The target is a bacterial AraC-type arabinose-binding/dimerisation domain-containing protein.

Target sequence: MPRLIEQPVIVKAAGNKPKQIEEFVGRVNSGDESISIARMVSPGGWVEPAQTPDFREMSVVLKGTLQVETREGICEVKAGQAIVLEPGEWVRYSTPDPDGAEYIAVCTPAFSPETVHRDEES

Starting nanobody binder, numbered sequentially along the chain: EVQLLESGGGEVQPGGSLRLSCAASGFTISSYVMSWYRQAPGKQREWVSTIYPNGKTYYAESVKGRFTISRDNAKNTLYLQMSSLRAEDTAVYYCAKGLIILLLGNGFRVEVDYWGQGTLVTVKP

This is the structural model for those sequences.
């Protein structure tokens, strides 16, 4: 029996500007632990901190351009294109288009909580 | 814009029951982590219960078996059914909207980004 995911979970992303992440599939919405699927809505001029992820991330761009900076240069992923990033690759994502970008991100494994029920910060 | 309006507090005898409500507006509660907290006089605010978008619920040890968190998505309202109330349950109870913050390295944490004004529950001696 298929399961309808009626609403996404809203997640805040890192970066220089507010960015909305809508998680449809993953630990906190569908209960899936092996994969998350999220719609990313990035504002124009958004840049995230550089990272070297220990997870695999695949993105399909629906609108605008996702820039992917690596040690070897910048790759532009335009609407209708996709990119696959393997674990261990240094990357910095950005969406320089003034109208921002919209893309689908798939991560394996799914986003994982550190603390599932507390709001404690120092 | 975003509002959390608690109601249902009051005075109750030991062993009694109350149902707290938190009417939310400006956002869809099923898209966020929703929680109840409480603060007794002279004490720090403490976590009581949480419900995740996927429906999983969690409870502080002190309230397990006595309190039930639930929600009505059509009414955009969070509930806390309290039973077998004790004097130590006397507190102001707060509804809290939790925002998931994605951390680098594929982890996340939950941060309360809005608090309600609170509703007082008094369990008589």
């Amino acid at each position: 029996m298929p399961r309808l995911i009626e609403q996404p979970v809203i997640v805040k992303a890192a970066g220089n500007k507010p960015k909305q992440i809508e998680e449809f599939v993953g630990r906190v919405n569908s209960g899936d632990e092996s994969i998350s699927i999220a719609r990313m809505v990035s504002p124009g001029g958004w840049v995230e901190p550089a990272q070297t992820p220990d997870f695999r991330e695949m993105s399909v761009v629906l609108k605008g351009t996702l820039q992917v900076e690596t040690r070897e240069g910048i790759c532009e992923v335009k609407a209708g294109q996709a990119i696959v990033l393997e674990p261990g690759e240094w990357v910095r994502y950005s969406t320089p288009d003034p109208d921002g970008a919209e893309y689908i991100a798939v991560c394996t494994p799914a986003f994982s909580p550190e603390t599932v029920h507390r709001d404690e910060e120092s | 814009e975003v509002q959390l309006l608690e109601s249902g507090g009051g005075e109750v005898q030991p062993g009694g029951s109350l149902r707290l409500s938190c009417a939310a507006s400006g956002f869809t509660i099923s898209s966020y982590v929703m929680s109840w907290y409480r603060q007794a006089p002279g004490k720090q605010r403490e976590w009581v219960s949480t419900i995740y978008p996927n429906g999983k619920t969690y409870y502080a040890e002190s309230v397990k078996g006595r309190f039930t968190i639930s929600r009505d998505n059509a009414k955009n309202t969070l509930y806390l059914q309290m039973s077998s109330l004790r004097a130590e349950d006397t507190a102001v109870y707060y509804c809290a909207k939790g925002l998931i913050i994605l951390l680098l390295g594929n982890g996340f944490r939950v941060e309360v980004d809005y608090w309600g004004q609170g509703t007082l529950v008094t369990v008589k001696p």

Every structure and every effect on binding described here comes from computation, not from an experiment.

The starting design has no reliable placement on the target, so no contacts can be assigned to E111 in its CDR3 loop. How does E111H change affinity for the target? It probably lowers it. The placement stays uncertain, leaving no contacts to explain the loss, and the starting design is kept.

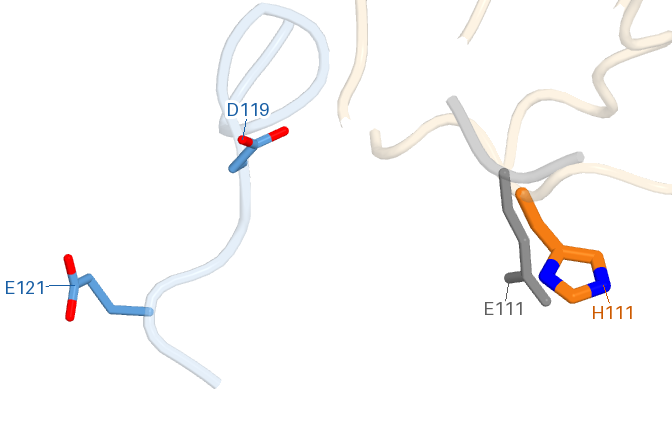
E111H near target D119 and E121, with the old side chain in gray, the new one in orange and target residues in blue. The close-ups each come from a single predicted structure, whose polar contacts are dashed; the discussion ignores those that don't recur across predictions.

Binder L104, F108 and V110, all in CDR3, likewise have no known partners. Does L104N+F108N+V110R leave binding better or worse than in the starting design? Worse, by prediction. There is still no dependable pose. Making these hydrophobic side chains polar may remove surface the loop could bury, but their effects cannot be separated. The substitutions are dropped.

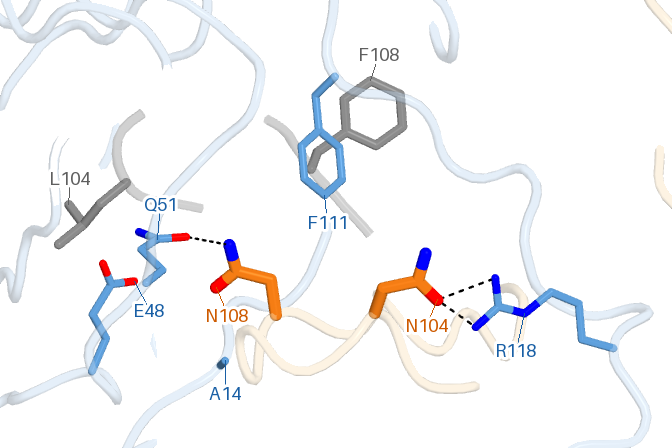
F108N and L104N near target A14, F111 and R118, with the old binder laid onto the new pose.

Binder L99 lies near the beginning of CDR3, its contacts also undefined. Does L99V impair binding? No, it improves predicted binding, and this becomes the best design so far. The binder now takes a definite pose, with V99 against target K12. Valine is shorter than leucine and favors an extended backbone, which may help CDR3 line up with this target strand.

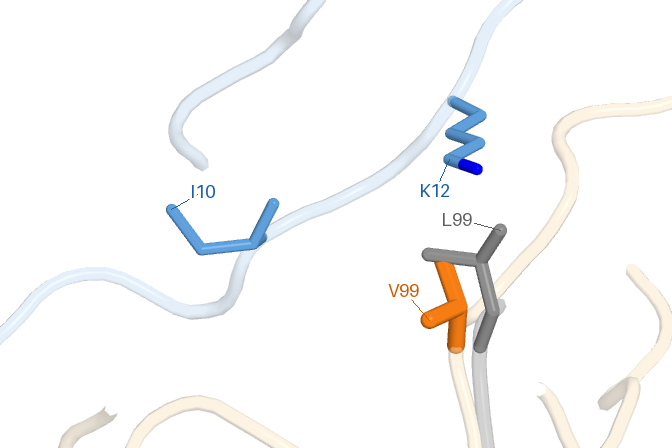
L99V beside target I10 and K12.

In this pose, Y52 in the binder's CDR2 rests on target V28 and hydrogen-bonds to the backbone of target V116. What does Y52F do to affinity? It probably reduces it. The pose becomes uncertain again. Phenylalanine keeps the ring but lacks the hydroxyl, so the lost reach and hydrogen bond are plausible causes. Tyrosine stays.

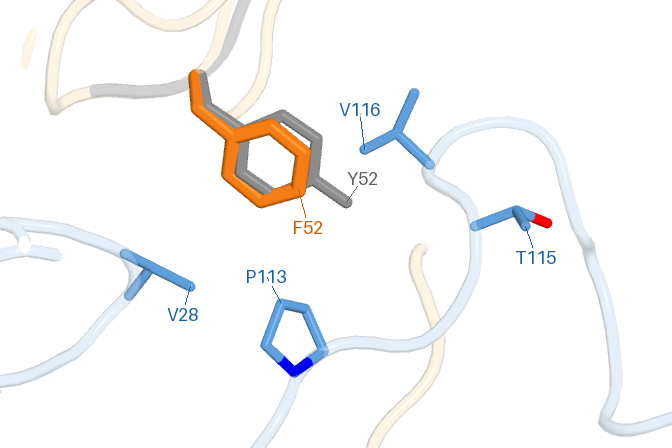
Y52F with target V28, P113, T115 and V116.

Binder Y58, in CDR2, touches target V116. In CDR3, L102 makes a backbone hydrogen bond with target K12 and lies against target F111. Binder F108 contacts target V28, F111, S112 and P113, and pairs its backbone with those of target S112 and E114. Is binding better or worse with Y58W+L102Q+F108N? It is predicted to be far worse, and the step is discarded. No trustworthy pose remains. Putting polar amides on a largely hydrophobic patch is a likely cause, though the bulkier W58 may contribute.

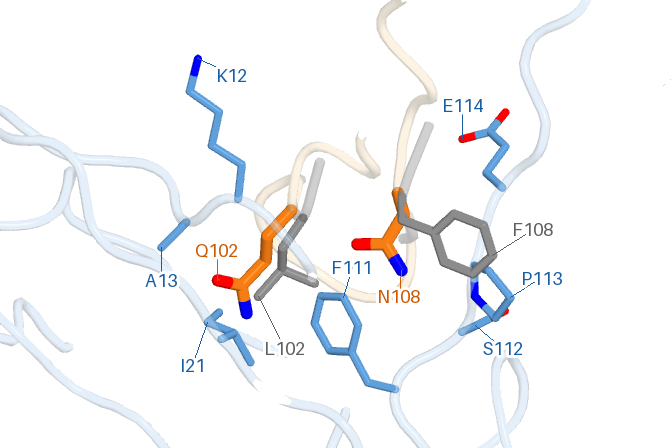
F108N and L102Q among target K12, F111, S112, P113 and E114.

Binder S30, in CDR1, grazes target Q7. In CDR3, I100 sits on target V11 and V28 and shares a backbone hydrogen bond with target K12, while L103 leans on target E114. Does S30G+I100L+L103G weaken binding? No, modelled binding improves, and all three substitutions are carried forward.

Binder G30 and L100 keep the old contacts, and G103 just brushes target A14. The pose shifts: binder L102 gains a backbone hydrogen bond with target A14, and binder F108 reaches target V11. Binder N106 loses its contacts with target F55, A110 and F111. Glycine's flexibility may let CDR3 follow the target strand further, but this step alone cannot assign the credit.

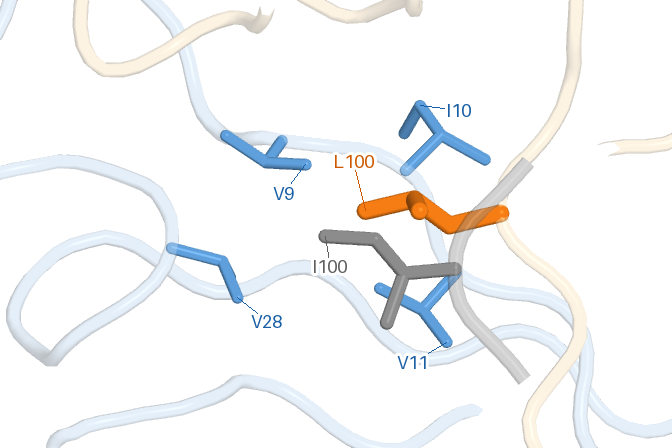
I100L with target V9, I10, V11 and V28.

Binder N106, G107 and R109, in CDR3, now have no lasting contact with the target. How does N106G+G107R+R109L affect affinity? It probably lowers it, so the best design so far stands. The pose moves, with binder G106 lightly touching target P113 and neither R107 nor L109 finding a steady partner. The contacts explain little, although relocating a glycine could alter how the loop turns.

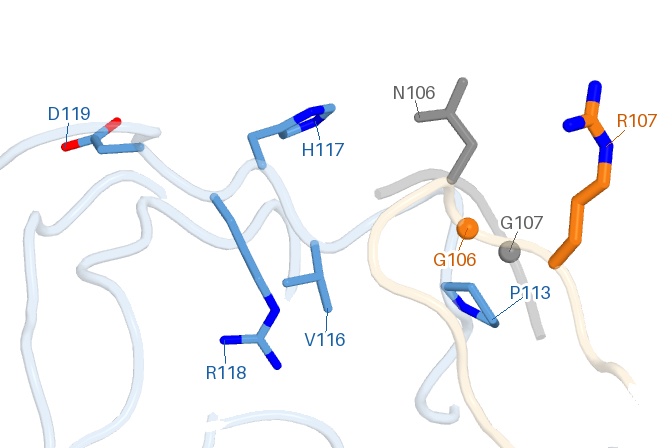
G107R and N106G near target P113, V116, H117 and R118.

Binder P53, in CDR2, sits against V9 on the target strand. Does P53E leave binding better or worse than in the best design so far? Far worse, according to the prediction. The binder can no longer be placed reliably. A flexible, charged glutamate is probably a poor match for valine, and proline may also hold CDR2 in shape. Proline is retained.

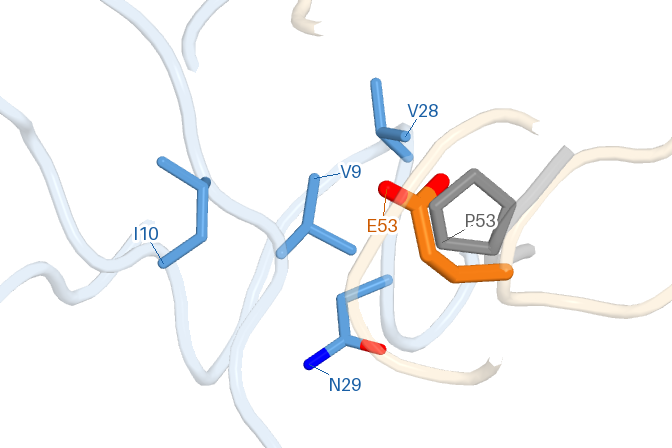
P53E with target V9, I10, V28 and N29.

Binder T50, also in CDR2, makes no consistent target contact. Does T50V impair binding? No, predicted binding is about the same. Valine finds no steady partner either, which suggests that swapping a hydroxyl for a methyl here matters little to the interface. With no gain, threonine stays.

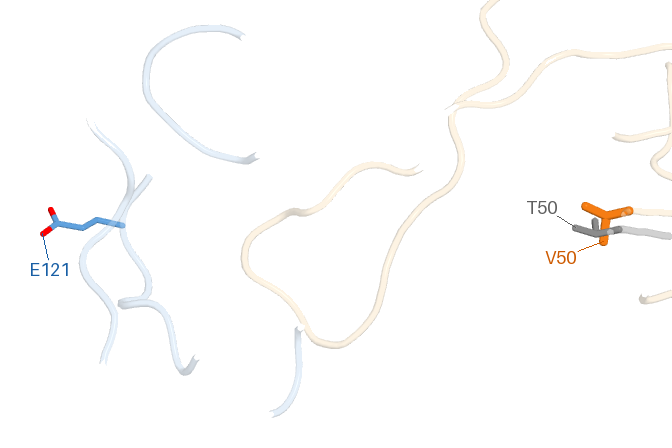
T50V with target E121.

Binder V99, in CDR3, lies against target K12. How does V99E change affinity? It probably lowers it sharply, and valine is kept. The pose is no longer well defined, even though glutamate could in principle pair with lysine. Since valine also outperforms leucine, the site seems to prefer a compact nonpolar group, perhaps against the hydrocarbon part of the lysine.

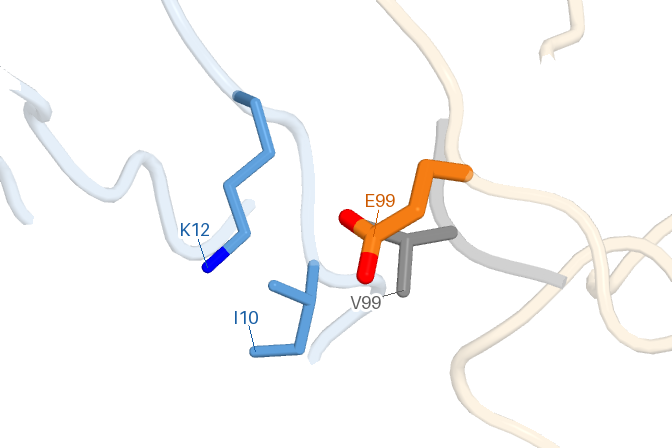
V99E beside target I10 and K12.

Binder G30, in CDR1, makes only glancing contact with target Q7. Is binding better or worse after G30S, which restores the starting residue? It is computed to be worse, so glycine remains. Serine touches Q7 just as lightly. This step isolates a benefit from glycine that the contacts do not explain; backbone freedom beside binder S31 is one possibility.

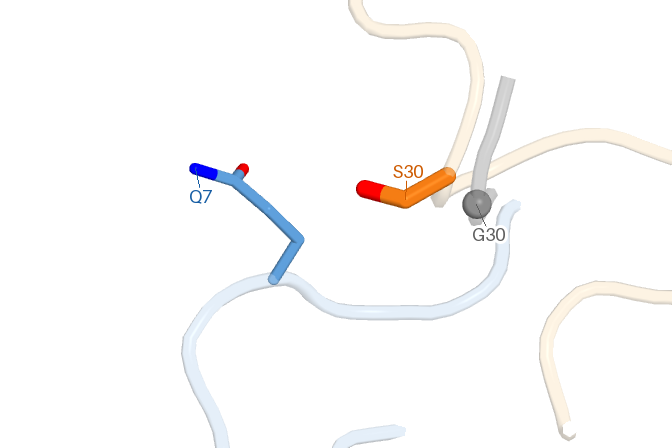
G30S beside target Q7.

Binder S31, also in CDR1, hydrogen-bonds to the backbone of target P8 and pairs its own backbone with that of target I10. Does S31L harm binding? Yes, predicted binding suffers greatly, and the substitution is rejected. The variant has no settled placement. Leucine lacks a hydroxyl and is probably too bulky where the two backbones come so close.

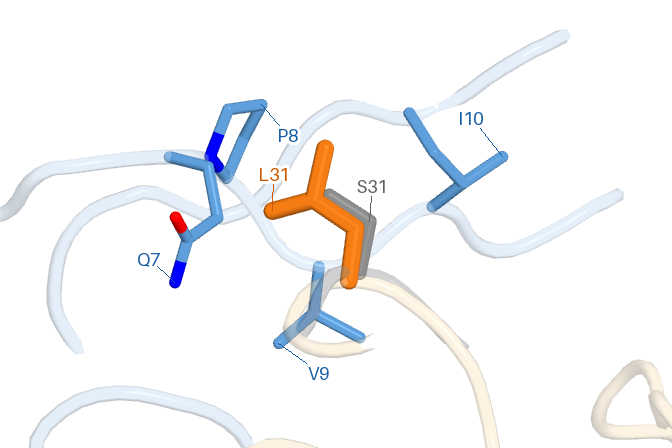
S31L near target Q7, P8, V9 and I10, with the variant laid onto the earlier design's pose.

Binder I101, in CDR3, rests against target K12. What happens to affinity with I101P? It probably falls steeply, so isoleucine stays. No reliable pose emerges. The binder residues on either side, L100 and L102, form backbone hydrogen bonds with target K12, and proline's constrained ring may distort that pairing.

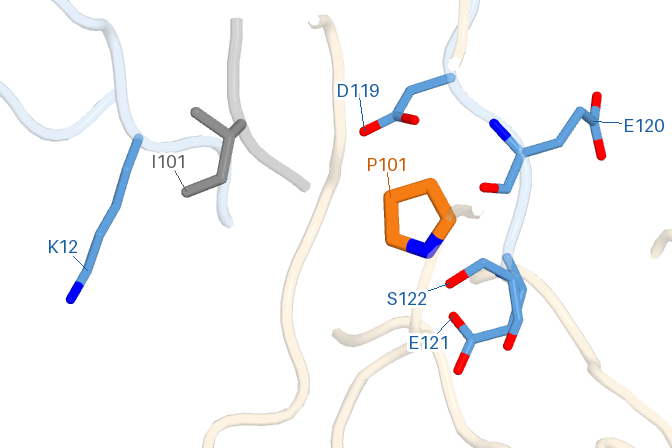
I101P near target K12, D119 and E120, with the variant laid onto the earlier design's pose.

In the best design so far, Y52 in CDR2 no longer holds a steady contact with the target. Does Y52W leave binding better or worse? Better, by prediction, and it is adopted. Tryptophan lies against target V28, its larger ring apparently spanning a gap that tyrosine leaves. Together with the loss from phenylalanine in the earlier pose, this suggests that reach matters here.

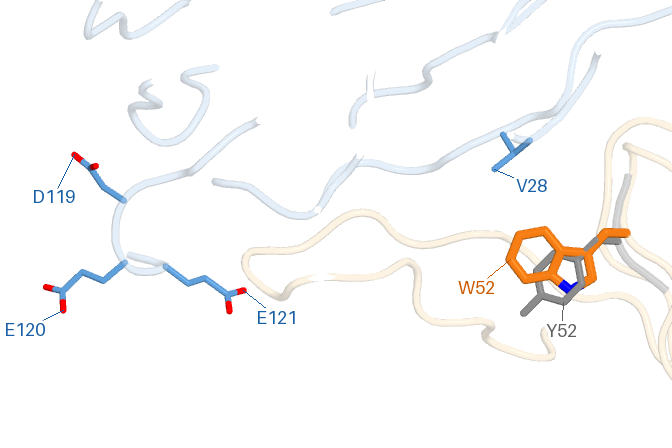
Y52W with target V28, D119, E120 and E121.

Binder F108, in CDR3, nestles against target V11, V28 and P113. Does F108Y impair binding? No, it is expected to improve binding, and the substitution is kept. Tyrosine touches the same residues, so the contacts do not account for the gain. Its ring preserves the hydrophobic packing, while its hydroxyl may suit a partly exposed edge.

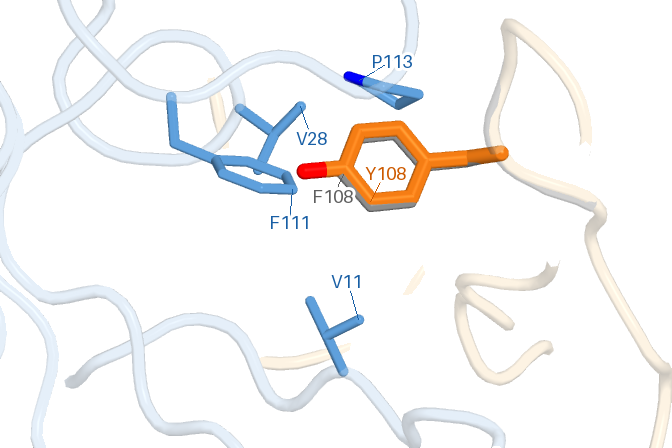
F108Y with target V11, V28, F111 and P113.

The best design overall carries S30G+Y52W+L99V+I100L+L103G+F108Y. It has a confidently modelled interface and is predicted to bind far better than the starting design.

Final sequence: EVQLLESGGGEVQPGGSLRLSCAASGFTIGSYVMSWYRQAPGKQREWVSTIWPNGKTYYAESVKGRFTISRDNAKNTLYLQMSSLRAEDTAVYYCAKGVLILGLGNGYRVEVDYWGQGTLVTVKP

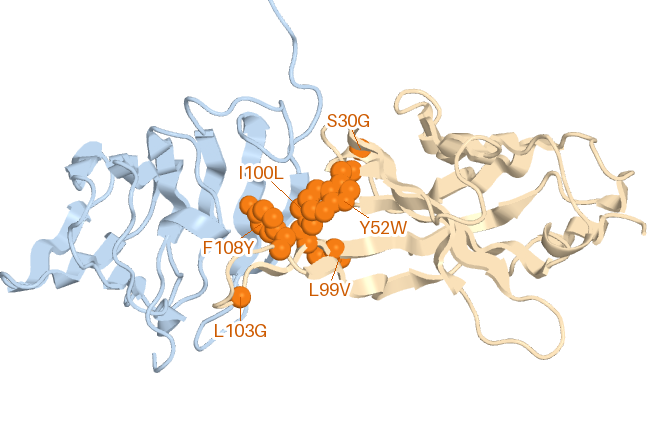
The whole final complex, with the target in pale blue, the binder in pale orange and side chains that differ from the start as orange spheres.

The predictions favor a binder that follows the target's backbone from P8 to A14. Binder S31 hydrogen-bonds to target P8 and I10, binder L100 to target K12, and binder L102 to target K12 and A14. Around these bonds, the preferred binder residues are glycine at 30, a small serine at 31, proline at 53 against target V9, and compact valine at 99 against target K12.

They also favor covering the hydrophobic surface formed by target V11, V28, F111 and P113, using binder leucines at 100 and 102 and large aromatics at 52 and 108. Binder N54 adds hydrogen bonds to the backbone of target R27 and V28, and binder L104 rests on target P49, R118 and E120, though neither position is tested alone.

In the binder, the predictions argue against glutamate at 53 or 99, bulk at 31, proline at 101 and phenylalanine at 52. Polar amides at 102, 104 and 108 also look unfavorable, with less certainty because they appear only in combined substitutions.